User: The target is an HPt domain-containing protein from Roseimicrobium: MSATQPAVVDEDQFLQCLTGETEIDQDLLLLSMTQCEEALAAMSQALHSGNDAAWLQATHRARGFCGTMGFARAAHLWNIAEFEAKTPEARSESMAVIRNTVEELRAELRARGYEIPDTCISPS
The starting binder is a nanobody: QVQLVESGGGLVQPGGSLRLSCVASGFTGSFLIANWFRQAPGKEREFVAGVISEVGYTYYADSVKGRFTVSRDDAKNTVYLQMNSLKPEDTGVYYCKRPSSLLPGALWGQGTQVTVSS

In silico complex, binder last:
């Protein structure tokens, strides 16, 4: 059996971030998904441009944010993207895996009753 | 050892102002989220206000909107709660809660007393 993959949501850590105010918590989780989507966009841009520093900055930020929010599986995968994905091929693969995990997270938050749209990033 | 220390509480008349501080010590990382809670005697601890530092997003309980403001000084690892137009209903012990992925669970401070009375 391979090493146990973290749960999509670490329940205890996740609950520590919530305020108990329904409308506020809804907005916090929408913002959190937006941060995940923005991180993937930044990683894609960094990969396309060959910008290693931008890749490391985007993965580092996402790992920390997800760890704080209790998005444990995503944090684990962003850790791999930050510290282990060294080639363009490895980085492309890490992004694909993280996209799938962000979709798992979206489904998990929806199952908990939060209103999370298919795409959280707003055009600006 | 990591500790959160709240300060700035005191006795103030209705309509007055106080500025609370929450300082993290013994920790070299940053906290991405800081939430203020308060507890009046005999009541449950309730949310007051918070901030997600990286995006600058602040959020407030309805009872304090327009009167309280959260801010941060990242260089000092400090979160502030500016409380204006204080009411007797704001009386209580104010706590800072700062979740961190580097520590199990969230850190709470020991609290600072705010008393709004004539």
């Amino acid at each position: 059996m391979s090493a146990t993959q973290p749960a999509v949501v670490d329940e205890d850590q996740f609950l520590q971030c919530l305020t108990g105010e329904t409308e506020i918590d809804q907005d916090l989780l929408l913002l959190s998904m937006t941060q995940c989507e923005e991180a993937l966009a930044a990683m894609s841009q960094a990969l396309h441009s060959g910008n290693d520093a931008a890749w490391l900055q985007a993965t580092h930020r996402a790992r920390g944010f997800c760890g704080t929010m209790g998005f444990a599986r995503a944090a684990h995968l962003w850790n791999i993207a930050e510290f282990e994905a060294k080639t363009p091929e490895a980085r492309s693969e890490s992004m694909a895996v993280i996209r799938n995990t962000v979709e798992e997270l979206r489904a998990e938050l929806r199952a908990r009753g939060y209103e999370i749209p298919d795409t959280c990033i707003s055009p600006s | 050892q990591v500790q959160l220390v709240e300060s700035g509480g005191g006795l103030v008349q209705p309509g007055g102002s106080l500025r609370l501080s929450c300082v993290a010590s013994g920790f070299t990382g940053s906290f991405l989220i800081a939430n203020w809670f308060r507890q009046a005697p005999g009541k449950e601890r309730e949310f007051v206000a918070g901030v997600i530092s990286e995006v600058g997003y602040t959020y407030y309980a309805d009872s304090v909107k327009g009167r309280f403001t959260v801010s941060r000084d990242d260089a000092k690892n400090t979160v502030y709660l500016q409380m204006n137009s204080l009411k007797p209903e704001d009386t209580g012990v104010y706590y800072c809660k700062r979740p961190s992925s580097l520590l199990p669970g969230a850190l709470w401070g020991q609290g600072t007393q705010v008393t709004v009375s004539s």
Where do they meet?

Expert: The nanobody covers a mostly helical surface, including target Q16, C17, I24, L28, L31, R61, F65, G67 and T68, plus loop residues T19 and E21. Numbering is sequential along each chain, not by an antibody scheme. All structures and binding effects here, however believable, are computed rather than measured. Mutations are in the binder, the residues they contact are the target's, and each candidate is compared with the parent, the best design so far.

User: In CDR3, S101 rests against G67. What does S101Y do?

Expert: The candidate ranks about the same, so the parent stays. Tyrosine still touches G67, and its ring apparently finds nothing more to grip.

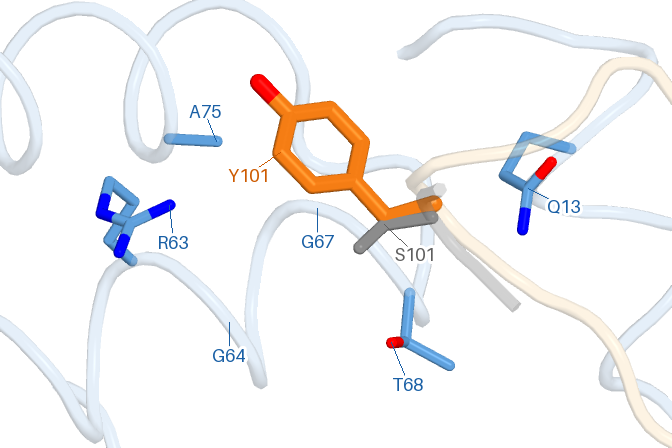
S101Y near target G67 and T68, with the old side chain gray, the new one orange and target residues blue. These views use one predicted model apiece and draw its polar contacts as dashes; the text goes by what most predictions agree on, which may be fewer bonds.

User: And L32I/S101K/L103F? L32 in CDR1 contacts F65 and T68, S101 touches G67, and L103 has no stable contact.

Expert: The ranking is essentially unchanged. K101 keeps G67, while neither I32 nor F103 holds a contact, suggesting that L32's packing is dispensable.

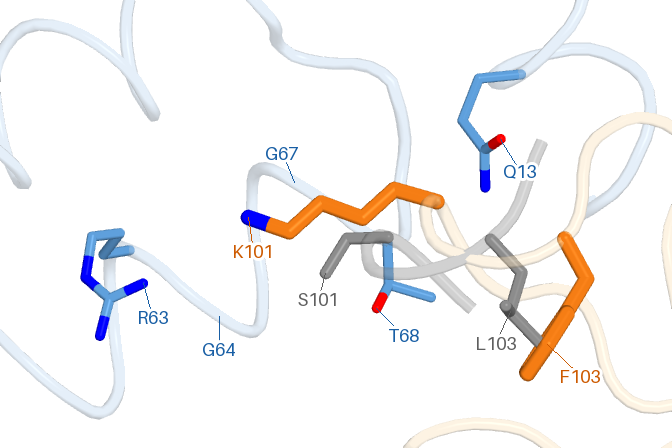
S101K and L103F with target Q13, G67 and T68.

User: L32E/E54R/Y57G alters that leucine along with CDR2, where E54 forms a salt bridge with R61 and Y57 lies against L28 and L31. How does it fare?

Expert: It ranks lower. E32 touches G64, F65 and T68. R54 hydrogen-bonds to R61's backbone but brings two positive charges together, and G57 only grazes L31. Repulsion and lost packing are both plausible causes.

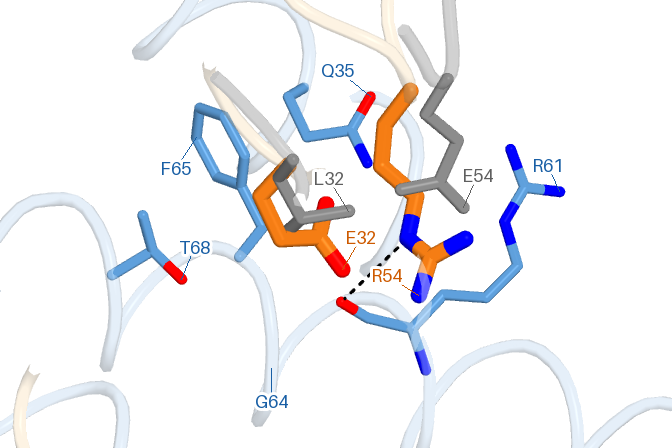
L32E and E54R with target R61, F65 and T68.

User: What about Y59F/S101P/G105R? Y59 in CDR2 covers T19, I24 and L28, S101 touches G67, and G105 brushes Q13.

Expert: This candidate falls below the parent. F59 trades T19 for D27, P101 adds T68, and R105 skims Q16. Binder Y57 also loses L28, and binder K97 loses its hydrogen bond to Q16's side chain. The tyrosine hydroxyl may help position CDR2, though its removal isn't isolated.

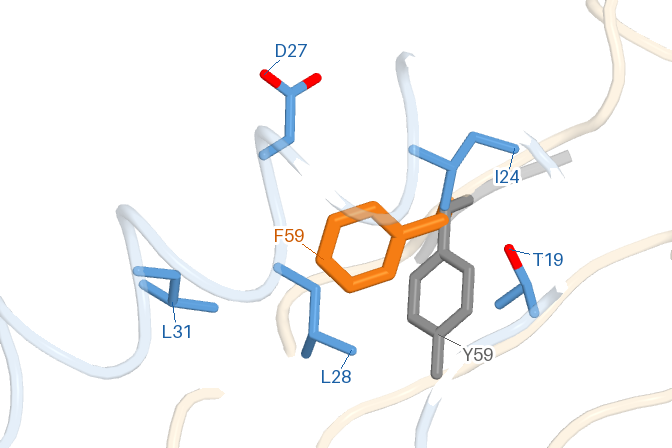
Y59F with target T19, I24, D27 and L28.

User: Y59V/P99L/S101Q changes the same tyrosine and serine, plus P99, which sits against Q16 and C17 in CDR3. What happens?

Expert: It ranks lower. L99 keeps proline's contacts and Q101 gains a backbone hydrogen bond to T68, but V59 reaches only I24, and binder Y57 slips off L28. Valine is probably too short to span this patch.

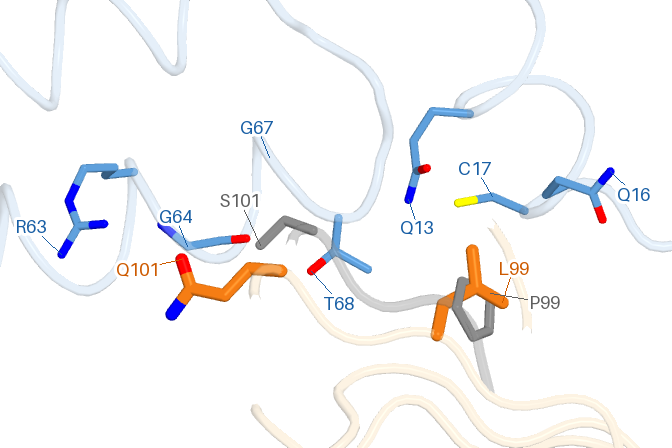
P99L and S101Q with target Q16, C17, G64 and T68.

User: How does L32Y/Y57M do, replacing the leucine on F65 and T68 and the tyrosine on L28 and L31?

Expert: It ranks far lower. Y32 adds G64, but M57 retains only L31, and binder E54 and Y59 lose their packing on R61 and T19, respectively. A flexible methionine may support CDR2 less well than a flat ring.

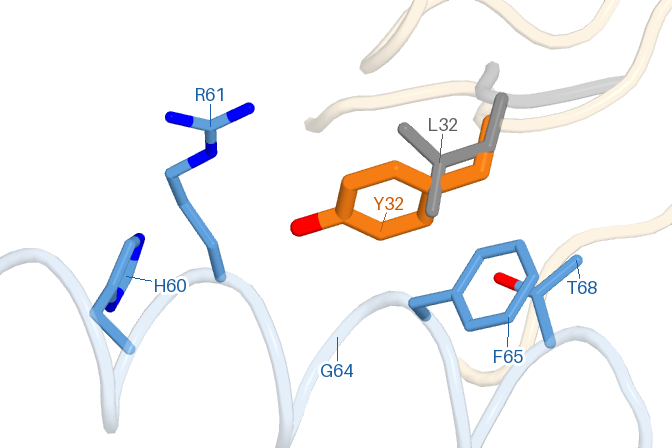
L32Y with target G64, F65 and T68.

User: Consider V55G/Y59H/K97V. V55 grazes L31, Q35 and R61, Y59 covers T19, I24 and L28, and K97 hydrogen-bonds to Q16's side chain and backbone.

Expert: The ranking drops sharply. G55 has no lasting contact, H59 keeps only I24, and V97 hardly reaches Q16. Valine's side chain cannot donate hydrogen bonds, so a polar anchor and hydrophobic cover disappear together, probably both at a cost.

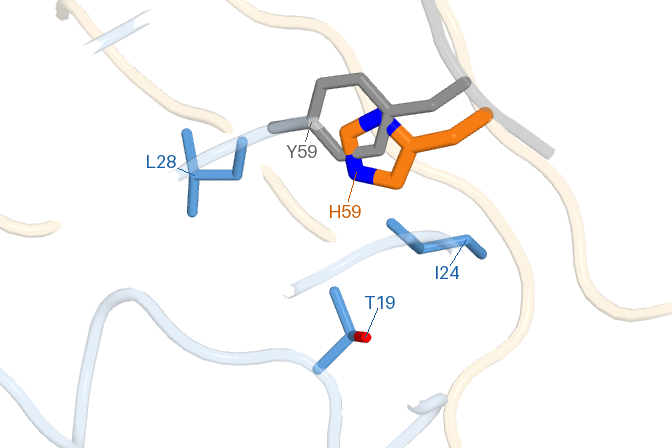
Y59H with target T19, I24 and L28.

User: And N35A/L103I? N35 lightly touches C17 and T19, while L103 makes no stable contact.

Expert: This one lands far below the parent. Neither new residue holds a contact, and binder K97 loses its bond to Q16's side chain. The direct contacts don't explain so large a drop, but N35 may support neighboring binder residues.

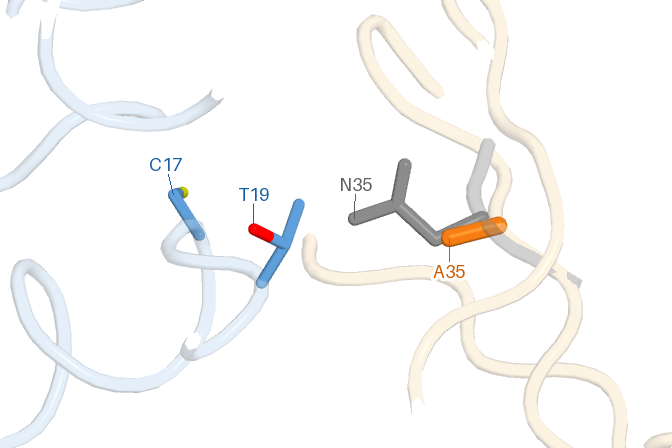
N35A with target C17 and T19.

User: I33 in CDR1 lies against C17 and T68, and Y57 against L28 and L31. What comes of I33L/Y57K?

Expert: The candidate ranks lower. L33 keeps only C17. K57 forms a salt bridge with D27 but abandons both leucines, and binder Y59 loses T19 and L28. The charge pair seems a poor exchange for hydrophobic packing.

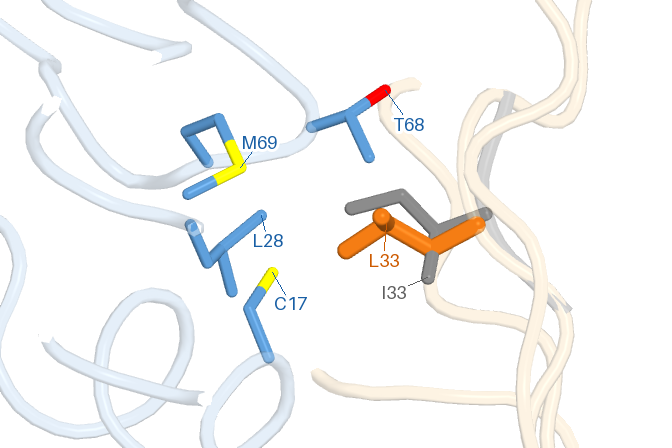
I33L with target C17, L28, T68 and M69.

User: What if Y57K/Y59G replaces both tyrosines, which together cover T19, I24, L28 and L31?

Expert: That ranks much lower. K57 again pairs with D27, while G59 scarcely touches I24. Losing both rings likely leaves this greasy helix face largely uncovered.

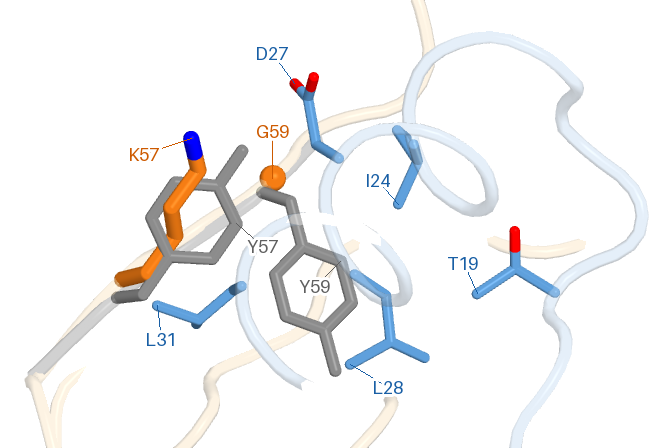
Y57K and Y59G with target I24, D27, L28 and L31.

User: How about I33M/P104R? I33 contacts C17 and T68, and P104 in CDR3 has no stable contact.

Expert: It ranks higher and becomes the parent. M33 touches only C17, R104 brushes Q13, and binder G105 gains a backbone hydrogen bond to Q13. Removing proline may let CDR3 settle closer, but neither mutation can be credited alone.

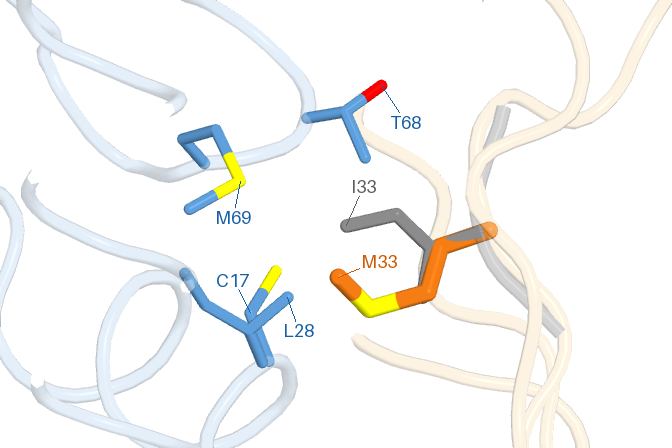
I33M with target C17, L28, T68 and M69.

User: On that parent, what does P99V do to the position touching Q16 and C17?

Expert: The candidate ranks higher, so V99 is carried forward. It keeps only Q16, and binder E54 loses its salt bridge with R61, but binder S101 gains a backbone hydrogen bond to T68. Freeing the loop from proline's ring may allow that bond, which also appeared in the candidate containing P99L.

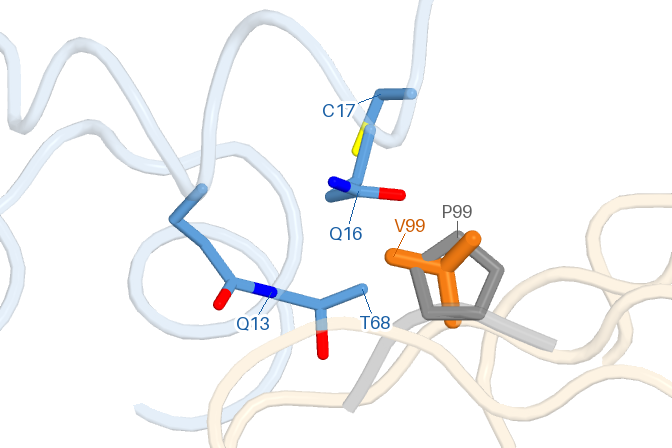
P99V with target Q16, C17 and T68.

User: Now K97E/S101F. K97 hydrogen-bonds to Q16, and S101 touches G67 and bonds to T68.

Expert: It ranks far lower, although binder E54 regains its salt bridge. E97 barely reaches Q16, and F101 contacts G67 and T68 without the hydrogen bond. Since an aromatic at 101 was tolerated earlier, the likelier cause is replacing lysine, a hydrogen-bond donor, with an acceptor.

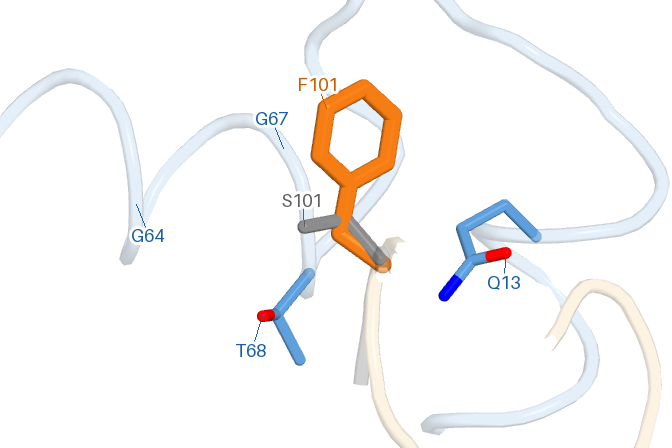
S101F with target G67 and T68.

User: What follows from Y57D/K97P/R104Y? Y57 covers L28 and L31, K97 bonds to Q16, and R104 brushes Q13.

Expert: The candidate ranks far below the parent, and its placement is too uncertain to read contacts from. Aspartate suits a leucine patch poorly and proline cannot supply lysine's bonds, so both may contribute.

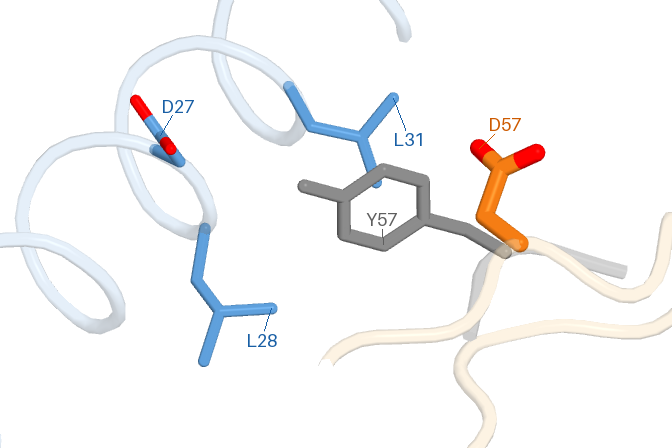
Y57D, overlaid on the earlier design's pose, with target D27, L28 and L31.

User: And E54I/Y59F/A106W? E54 now only grazes R61, Y59 covers T19, I24 and L28, and A106 sits against Q16.

Expert: It ranks much lower, with no reliable binding arrangement predicted. Tryptophan might crowd Q16, and Y59F appeared in another lower-ranked candidate, but the cause is unresolved.

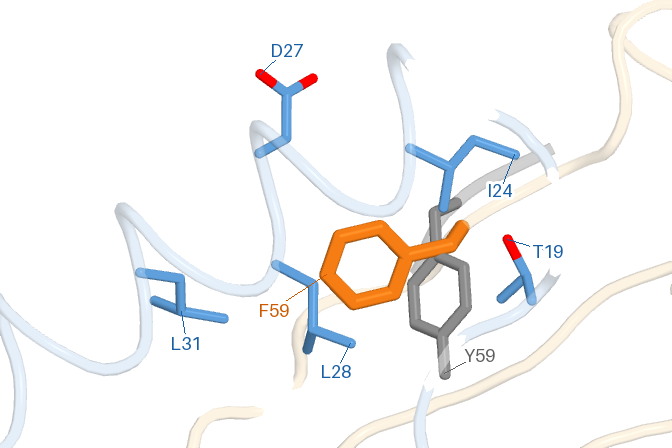
Y59F with target T19, I24, D27 and L28.

User: What about G29F/E54W/V55D? G29 in CDR1 has no stable contact, E54 grazes R61, and V55 rests on L31.

Expert: This candidate ranks higher and takes over as parent. W54 lies against F65, T68 and M69, hydrogen-bonds to Q35, and makes a backbone hydrogen bond with R61. D55 also bonds to Q35. F29 holds no contact, though binder F31 gains H60. Tryptophan filling a hydrophobic patch with a polar rim is a likely explanation, but the mutations aren't tested separately.

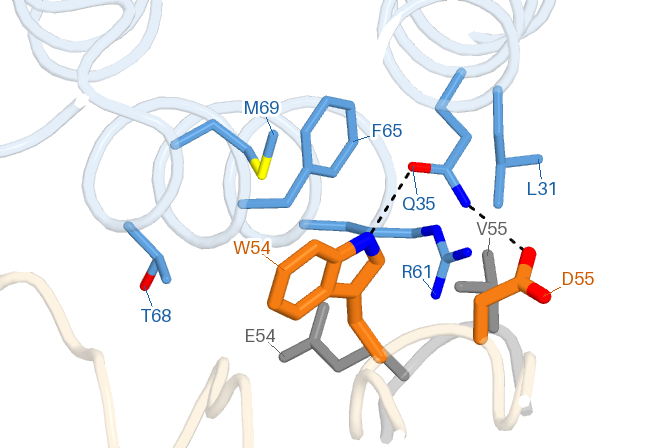
E54W and V55D with target Q35, R61, F65, T68 and M69.

User: Which design is best overall?

Expert: The one carrying G29F/I33M/E54W/V55D/P99V/P104R, which ranks far higher than the start and has a confidently predicted interface: QVQLVESGGGLVQPGGSLRLSCVASGFTFSFLMANWFRQAPGKEREFVAGVISWDGYTYYADSVKGRFTVSRDDAKNTVYLQMNSLKPEDTGVYYCKRVSSLLRGALWGQGTQVTVSS

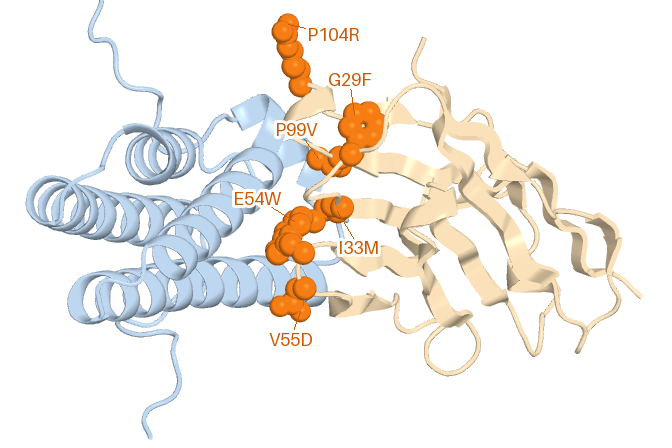
The final complex, with the target pale blue, the binder pale orange and side chains that differ from the start as orange spheres.

User: So what does this target want from a binder?

Expert: The predictions favor tyrosines at binder 57 and 59 over target T19, I24, L28 and L31, and lysine at 97 donating hydrogen bonds to target Q16. Every candidate replacing one of these ranks lower, though always alongside other mutations.

They also favor a large aromatic at binder 54 against target F65, T68 and M69, with a hydrogen-bond acceptor at 55 for target Q35. Binder F31 covers target H60, R61, G64 and F65, M33 meets target C17, and framework F47 lies on target T19, E21 and I24. In CDR3, valine is preferred to proline at 99, with the loop's backbone bonding to target Q13 and T68, while 101 tolerates some larger side chains.

The predictions argue against small or charged replacements for the tyrosines, even for a salt bridge with target D27, and against giving up binder K97. Less certainly, they also disfavor trimming binder N35 or placing a positive charge beside target R61.